The target is adenosylcobinamide kinase from Bacillales, an enzyme of vitamin B12 biosynthesis. The site spans a helix, neighbouring strands and a loop, and the binder is a 75-residue miniprotein. Every structure and binding change here is a computational prediction, not an observation.

Target sequence: MIFITGGVRSGKSAFAEKFARQLGEEKTLYYVATGVSFDEEMEKRIIRHQQDRENQNAHWNTVEMQVQIPFTIEQLSNNDVVLFECVTTWLSNVLYTYKQINENSEYIDNCIESLQKQLLTWRKQGATIIVVSNEVLDELPSQYDEVNLYRKLLGELHQWIVQNSDEAYEVQFQLVQRWK

Starting binder: MTYLEKIKAQLENRVSRFLKRYGIDVSKYSTEEELENYYDDNIYAIMPFPILNDEQEDELKEYFIEIIRKKQAEQ

Co-folded model of the target and the binder:
Amino acid sequence: MIFITGGVRSGKSAFAEKFARQLGEEKTLYYVATGVSFDEEMEKRIIRHQQDRENQNAHWNTVEMQVQIPFTIEQLSNNDVVLFECVTTWLSNVLYTYKQINENSEYIDNCIESLQKQLLTWRKQGATIIVVSNEVLDELPSQYDEVNLYRKLLGELHQWIVQNSDEAYEVQFQLVQRWK
Amino acid sequence: MTYLEKIKAQLENRVSRFLKRYGIDVSKYSTEEELENYYDDNIYAIMPFPILNDEQEDELKEYFIEIIRKKQAEQ
Repeated sequence: MIFITGGVRSGKSAFAEKFARQLGEEKTLYYVATGVSFDEEMEKRIIRHQQDRENQNAHWNTVEMQVQIPFTIEQLSNNDVVLFECVTTWLSNVLYTYKQINENSEYIDNCIESLQKQLLTWRKQGATIIVVSNEVLDELPSQYDEVNLYRKLLGELHQWIVQNSDEAYEVQFQLVQRWK
Repeated sequence: MTYLEKIKAQLENRVSRFLKRYGIDVSKYSTEEELENYYDDNIYAIMPFPILNDEQEDELKEYFIEIIRKKQAEQ
């Protein structure tokens, strides 16, 4: 498992995609998009992945994941590469859903545990996993009254991902620093 | 440079960016227990990368507290 984080517009997405293409040569590439709806940047990436497939540069399969792991990717193999983009947006979706459906306090913890178990399952199955996130310092959730909770949970989740990763990278101003 | 020295070299700048970004008033934290709790709650938001043993964690926490106390003295 490979963890890649950095600031907004740091070049982390370009670095992560290059990493996925290099590791996914002759493999199936999954782009796991965590947006609630596609924003303009995510839409541009999806279009570029479609163009790459049409030009035979890469075989991207785009999969939407707001909160729950889609059934279609629950089981993978060593012929699969997952680019998970991104943890920051995924956690925001979890917190938003928690507020909307008035779930109990265990909902957030259960969602985080389910993601953690899925990442470990893919790793056990031999899939290549590239997990992208944002630096906590450069991204704020839209929900003001939960900034402290979001910040703590995101930091803890990032630490867990680093603990379970083989490699960890920080990208700032197009510069890559390897931590692990 | 040792692994821990590399981490400590970056920590002060990261703490400064974190406090400024969130507008945090460090004068609220006066006791060692309050400062240790602040470390526990925020260290991974500031720097999620280090994997430390217990002795290294204690040294990093102590250095974090020194940074906060230095910033308190500058106010």

Residues belong to the binder unless marked as the target's.

## Mutant 1

Problem: How should S16D, N37E and Y44L bind relative to the starting design?

Solution: Likely far worse, so the start stays. On helix 2, Y44 lies against target G155, E156 and Q159. Leucine loses the E156 contact, and D41's salt bridge to target K152 also goes. Positions 16 and 37 make no lasting contact either way.

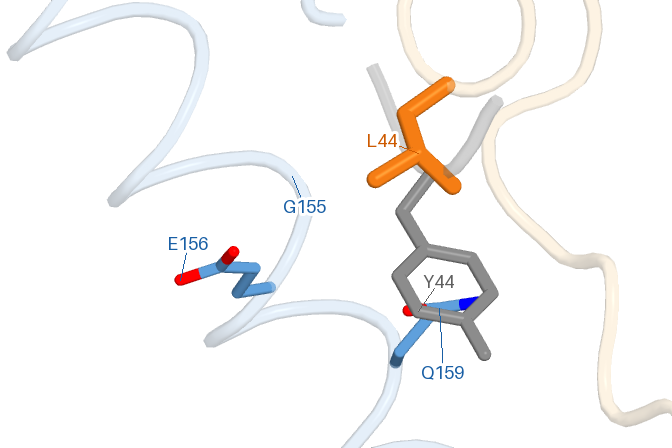
Y44L beside target G155, E156 and Q159, with the old side chain gray, the new one orange and the target blue. Each close-up shows one of several predicted models, with close polar atoms joined by dashes; the description keeps to bonds found in a majority of the models.

## Mutant 2

Problem: Does a binder with R14K, A45Y and P50L hold on as well as the start?

Solution: Yes, and even better, by prediction, so all three carry forward. A45 meets only target R151, while tyrosine also reaches target V136 and L154, plausibly burying more nonpolar surface. K14 keeps the salt bridge to target E170. L50 gives up proline's backbone hydrogen bond to target Q159.

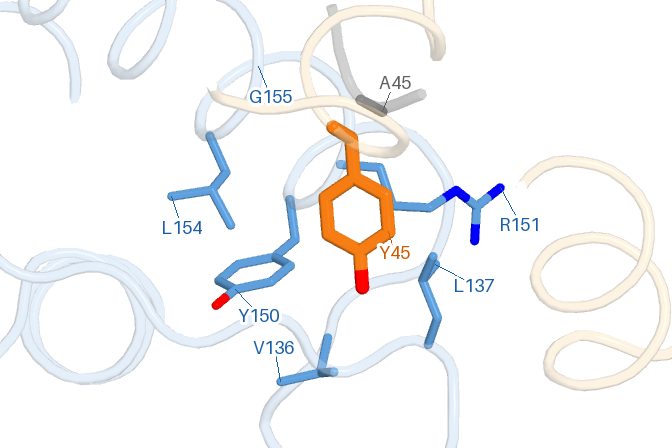
A45Y with target V136, R151 and L154.

## Mutant 3

Problem: What happens to binding with F18D, R21N and Y44N?

Solution: It probably deteriorates sharply, and mutant 2 remains the best design so far. On helix 1, D18 trades aromatic packing on target R151 for a salt bridge, while N21 still meets target L137. N44 loses tyrosine's hydrogen bonds to target H158 and Q159, and the binder shifts. The new charge pair apparently cannot compensate.

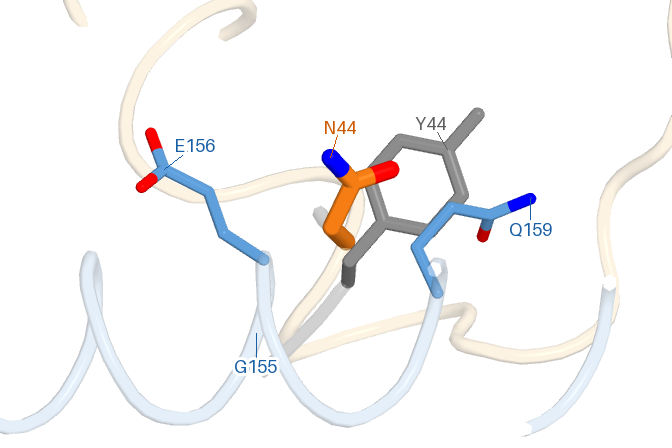
Y44N with target G155, E156 and Q159.

## Mutant 4

Problem: Gain, loss or no change from R21G, Y38L and Y44G?

Solution: A predicted gain, making this the best design so far. The glycines only graze target L137 and G155, where larger residues rested, and position 38 stays off the interface. Elsewhere, K6 and Q10 gain hydrogen bonds to target R178's backbone and Q177. Removing bulk may let the binder settle differently.

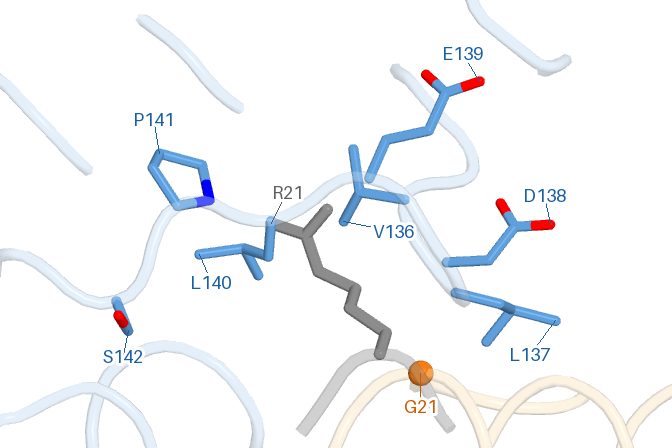
R21G beside the target loop from V136 to S142.

## Mutant 5

Problem: How should Q10M, F18L and Y22W compare with mutant 4?

Solution: Binding is likely impaired, so they are dropped. W22 spreads further over the target loop than tyrosine and hydrogen-bonds to target V136's backbone, while L18 adds target L137. But methionine cannot keep Q10's hydrogen bond to target Q177, and Y3 and K6 leave target W179. Gains at one end of helix 1 may cost the other.

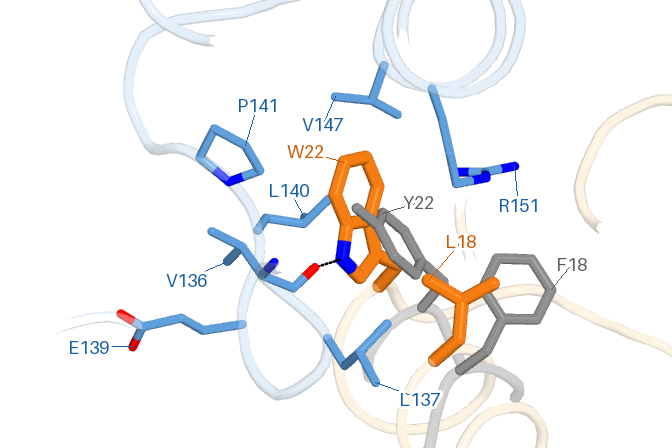
Y22W and F18L with target V136, L137, L140 and R151.

## Mutant 6

Problem: Is the target held as well with Q10N, M47R and L50F?

Solution: No, the predicted hold is far weaker, and mutant 4 stays. Asparagine, a carbon shorter than glutamine, loses target Q177 and W179. In the binder's loop, R47 keeps methionine's contact with target W179 and adds a salt bridge to target E170. Position 50 remains marginal. The lost reach at 10 may outweigh the new pairing.

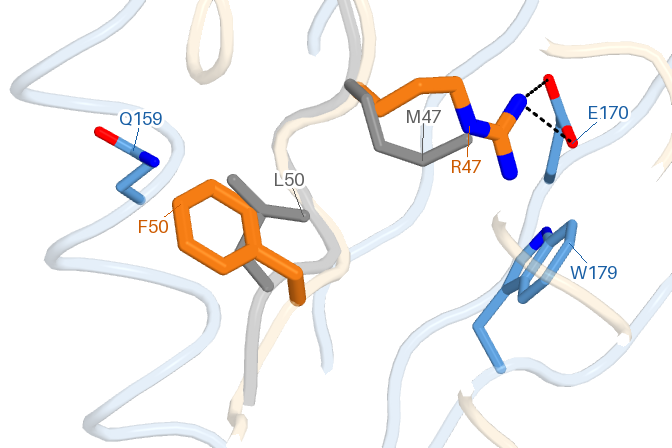
M47R and L50F with target Q159, E170 and W179.

## Mutant 7

Problem: What do K14N, M47L and I51V do to binding?

Solution: It probably falls steeply, so none is kept. Short, neutral asparagine cannot reproduce K14's salt bridges to target E135 and E170. L47 leaves target W179, and V51 loses target V162. Each replacement removes something, so the blame cannot be assigned to one.

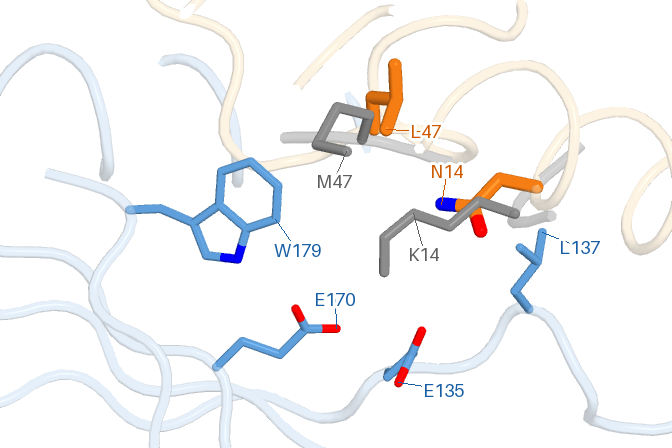
K14N and M47L with target E135, E170 and W179.

## Mutant 8

Problem: Gain, loss or no change from Y45E and I46V?

Solution: A predicted loss, leaving mutant 4 ahead. Y45 hydrogen-bonds to target V136's backbone and lies against target V136, L137, R151 and L154. Glutamate keeps only R151, and its charge probably suits this largely nonpolar patch poorly. V46 gives up a faint contact with target L137.

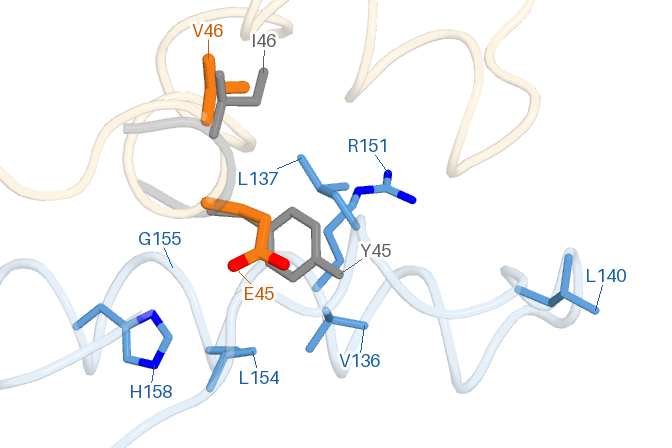
Y45E and I46V with target V136, L137, R151 and L154.

## Mutant 9

Problem: How should I7L, F18N and Y22V compare with the best design so far?

Solution: Binding is likely much impaired, and they are discarded. N18 moves from target R151 to L137. V22 gains a backbone hydrogen bond with target S142 but loses tyrosine's packing on target L137, L140 and V147. Position 7 still just brushes target W179. Losing both aromatic rings together may leave helix 1 poorly supported.

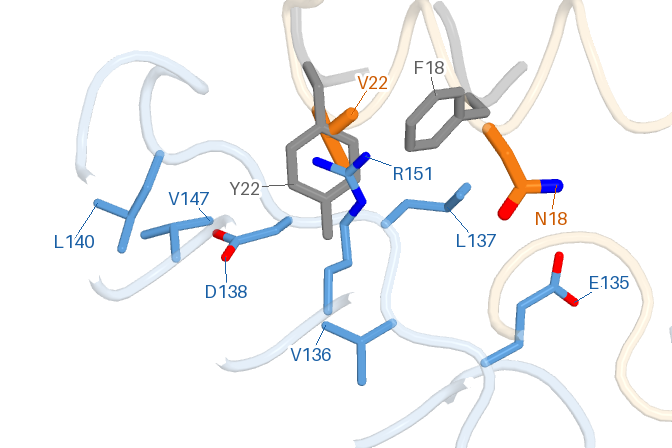
Y22V and F18N with target L137, L140, V147 and R151.

## Mutant 10

Problem: Does the binder hold on as well with Y3H and Y22I?

Solution: Yes, it is predicted to hold better, and becomes the best design so far. H3 has less contact with target W179 than tyrosine, and I22 keeps only target R151, while F18 gains target L137. These mostly thinner contacts do not explain the improvement, but they suggest that position 22 needs no ring.

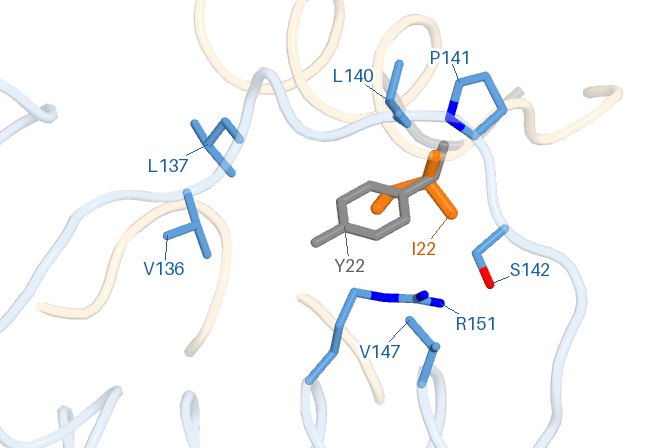
Y22I with target L137, L140, V147 and R151.

## Mutant 11

Problem: What happens to binding when the binder carries K14F and G21Y?

Solution: It probably deteriorates badly, so mutant 10 stays. F14 rests on target W179, abandoning the salt bridges to target E135 and E170. Y21 puts a ring on target L137, where glycine skimmed the loop. As in mutant 7, an uncharged residue at 14 accompanies a large drop.

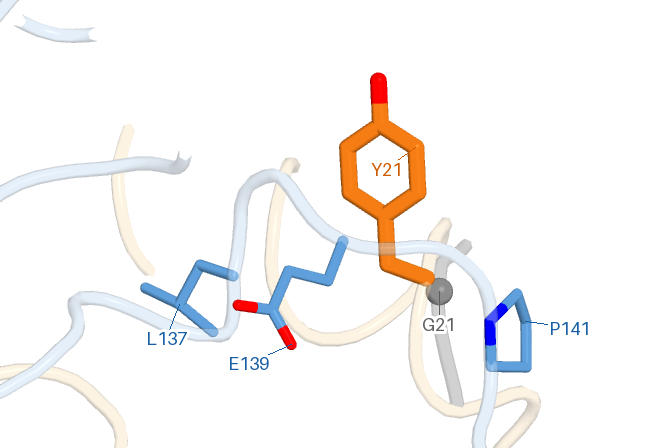
G21Y with target L137, E139 and P141.

## Mutant 12

Problem: Gain, loss or no change from H3Y, K20W and F49Y?

Solution: A large predicted loss, and none carries forward. In the binder's loop, F49 nestles against target F3, T5, A168, Y169, E170 and W179. Tyrosine hydrogen-bonds to E170 but loses F3, A168 and Y169 on the target, suggesting that its hydroxyl displaces the ring. Y3 regains target W179, and W20 meets target D138.

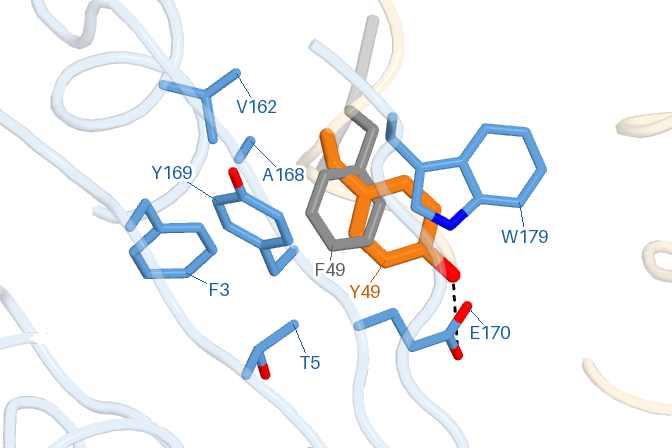
F49Y with target F3, T5, A168, Y169, E170 and W179.

## Mutant 13

Problem: How should R17E, I22Q and L50M compare with mutant 10?

Solution: Binding is likely comparable, so mutant 10 stays. Reversing the charge at 17 removes salt bridges to target E135 and D138, while Q22 adds a hydrogen bond to target R151. Position 50 remains peripheral. Either those bridges matter little or the changes offset each other.

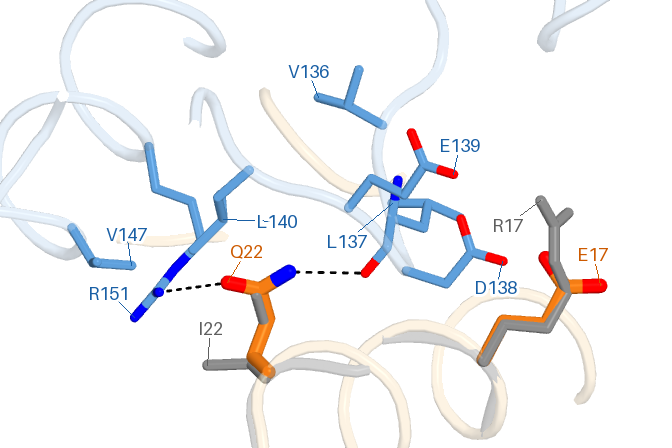
I22Q and R17E with target D138 and R151.

## Mutant 14

Problem: Is the target held as well with I7L, Q10H and F49G?

Solution: No, far less well in the model, so they are dropped. Glycine leaves F49's pocket on the target strands nearly empty, probably sacrificing much hydrophobic burial. H10 keeps target W179 but loses the hydrogen bond to target Q177. L7 gains firmer contact with target W179, apparently too little to compensate.

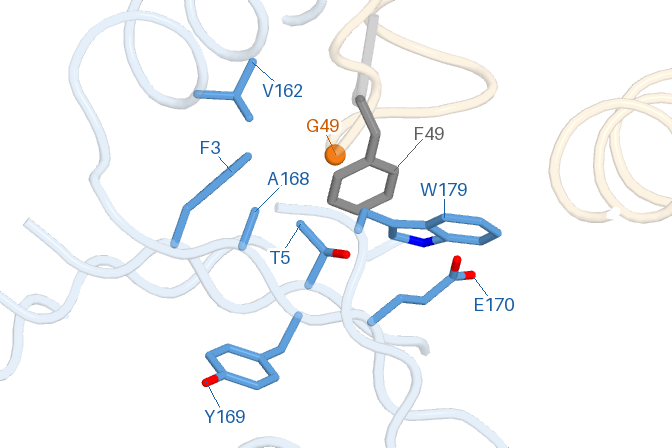
F49G with target F3, V162, A168 and W179.

## Mutant 15

Problem: What happens to binding with D41S and Y45I?

Solution: It probably stays level, and mutant 10 is retained. S41 loses the salt bridge to target K152. I45 lacks tyrosine's hydrogen bond but still covers target V136, R151 and L154, while I46 picks up target L137. Nonpolar coverage here seems to matter more than either polar link.

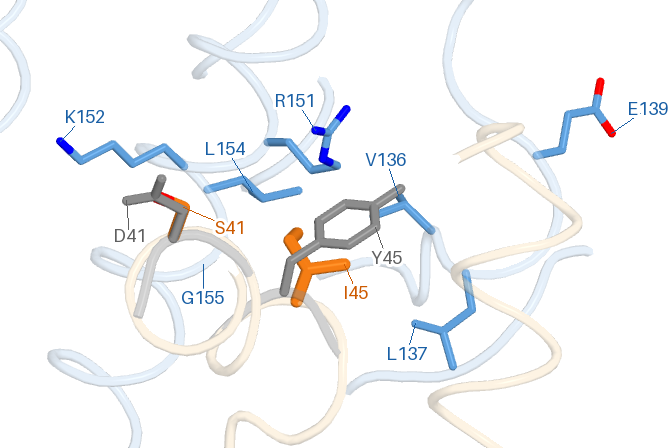
Y45I and D41S with target V136, R151, K152 and L154.

## Mutant 16

Problem: Gain, loss or no change from Y45L and P48H?

Solution: A large predicted loss, so both are discarded. The model cannot place this binder reliably, leaving no new contacts to interpret. P48 normally rests on target H158 and may stiffen the loop leading to F49. With isoleucine tolerated at 45, losing proline is a plausible cause, though leucine's different shape could also matter.

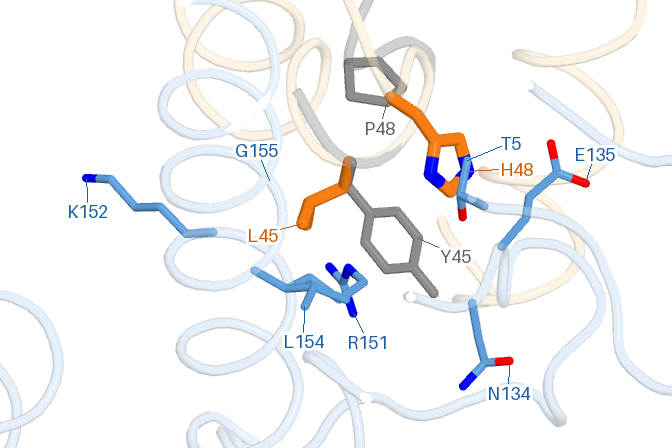
Y45L and P48H, overlaid on the earlier design's pose, with target T5, R151 and L154.

## Mutant 17

Problem: How should G23W, G44Q and I51V compare with the best design so far?

Solution: Binding is likely far poorer, and they are not kept. Q44 restores bulk against target G155, E156 and Q159, and D41's salt bridge disappears. V51 loses target V162 and K180, while W23 finds no lasting partner. Crowding at 44 and lost reach at 51 may both contribute.

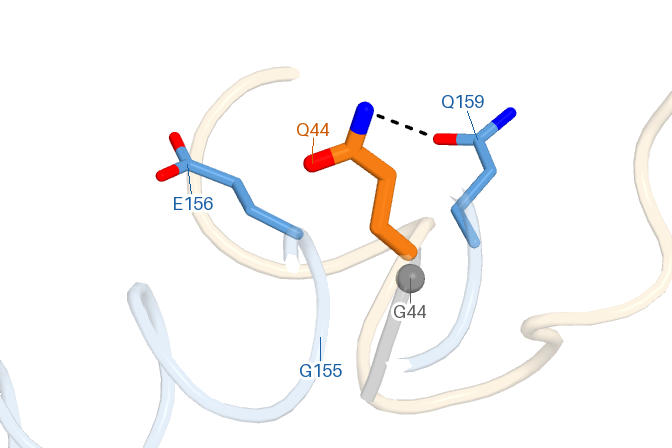
G44Q with target G155, E156 and Q159.

## What the target wants

The best design overall is mutant 10, predicted to bind far better than the start. It carries Y3H, R14K, R21G, Y22I, Y38L, Y44G, A45Y and P50L.

Final binder: MTHLEKIKAQLENKVSRFLKGIGIDVSKYSTEEELENLYDDNIGYIMPFLILNDEQEDELKEYFIEIIRKKQAEQ

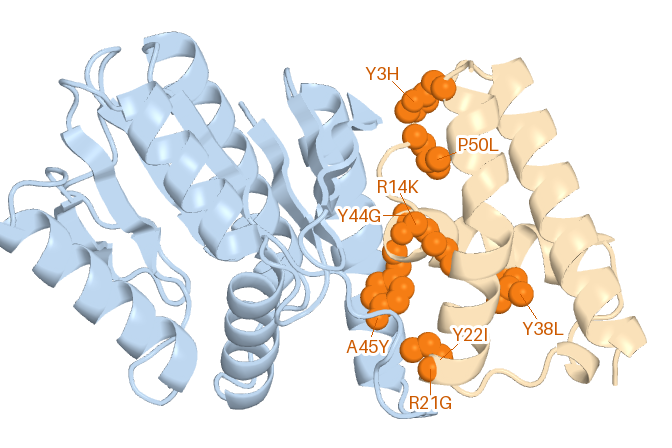
The final complex, with the target pale blue, the binder pale orange and side chains that differ from the start as orange spheres.

Every mutant combines replacements, so preferences at single positions are inferences. The predictions favor phenylalanine at 49 against the target strands, flanked by P48 and I51, and tyrosine or isoleucine at 45 over target V136, R151 and L154. On helix 1, they favor a positive charge at 14 for target E135 and E170, glutamine at 10 for target Q177 and W179, and phenylalanine at 18 by target L137. Glycine suits 21 and 44, and isoleucine or glutamine serves at 22. The salt bridges from 17 and 41 look negotiable.

The predictions argue against a neutral residue at 14, an acid at 18 or 45, adding a hydroxyl or removing the ring at 49, and shortening 51. They also discourage adding contacts at the expense of these anchors.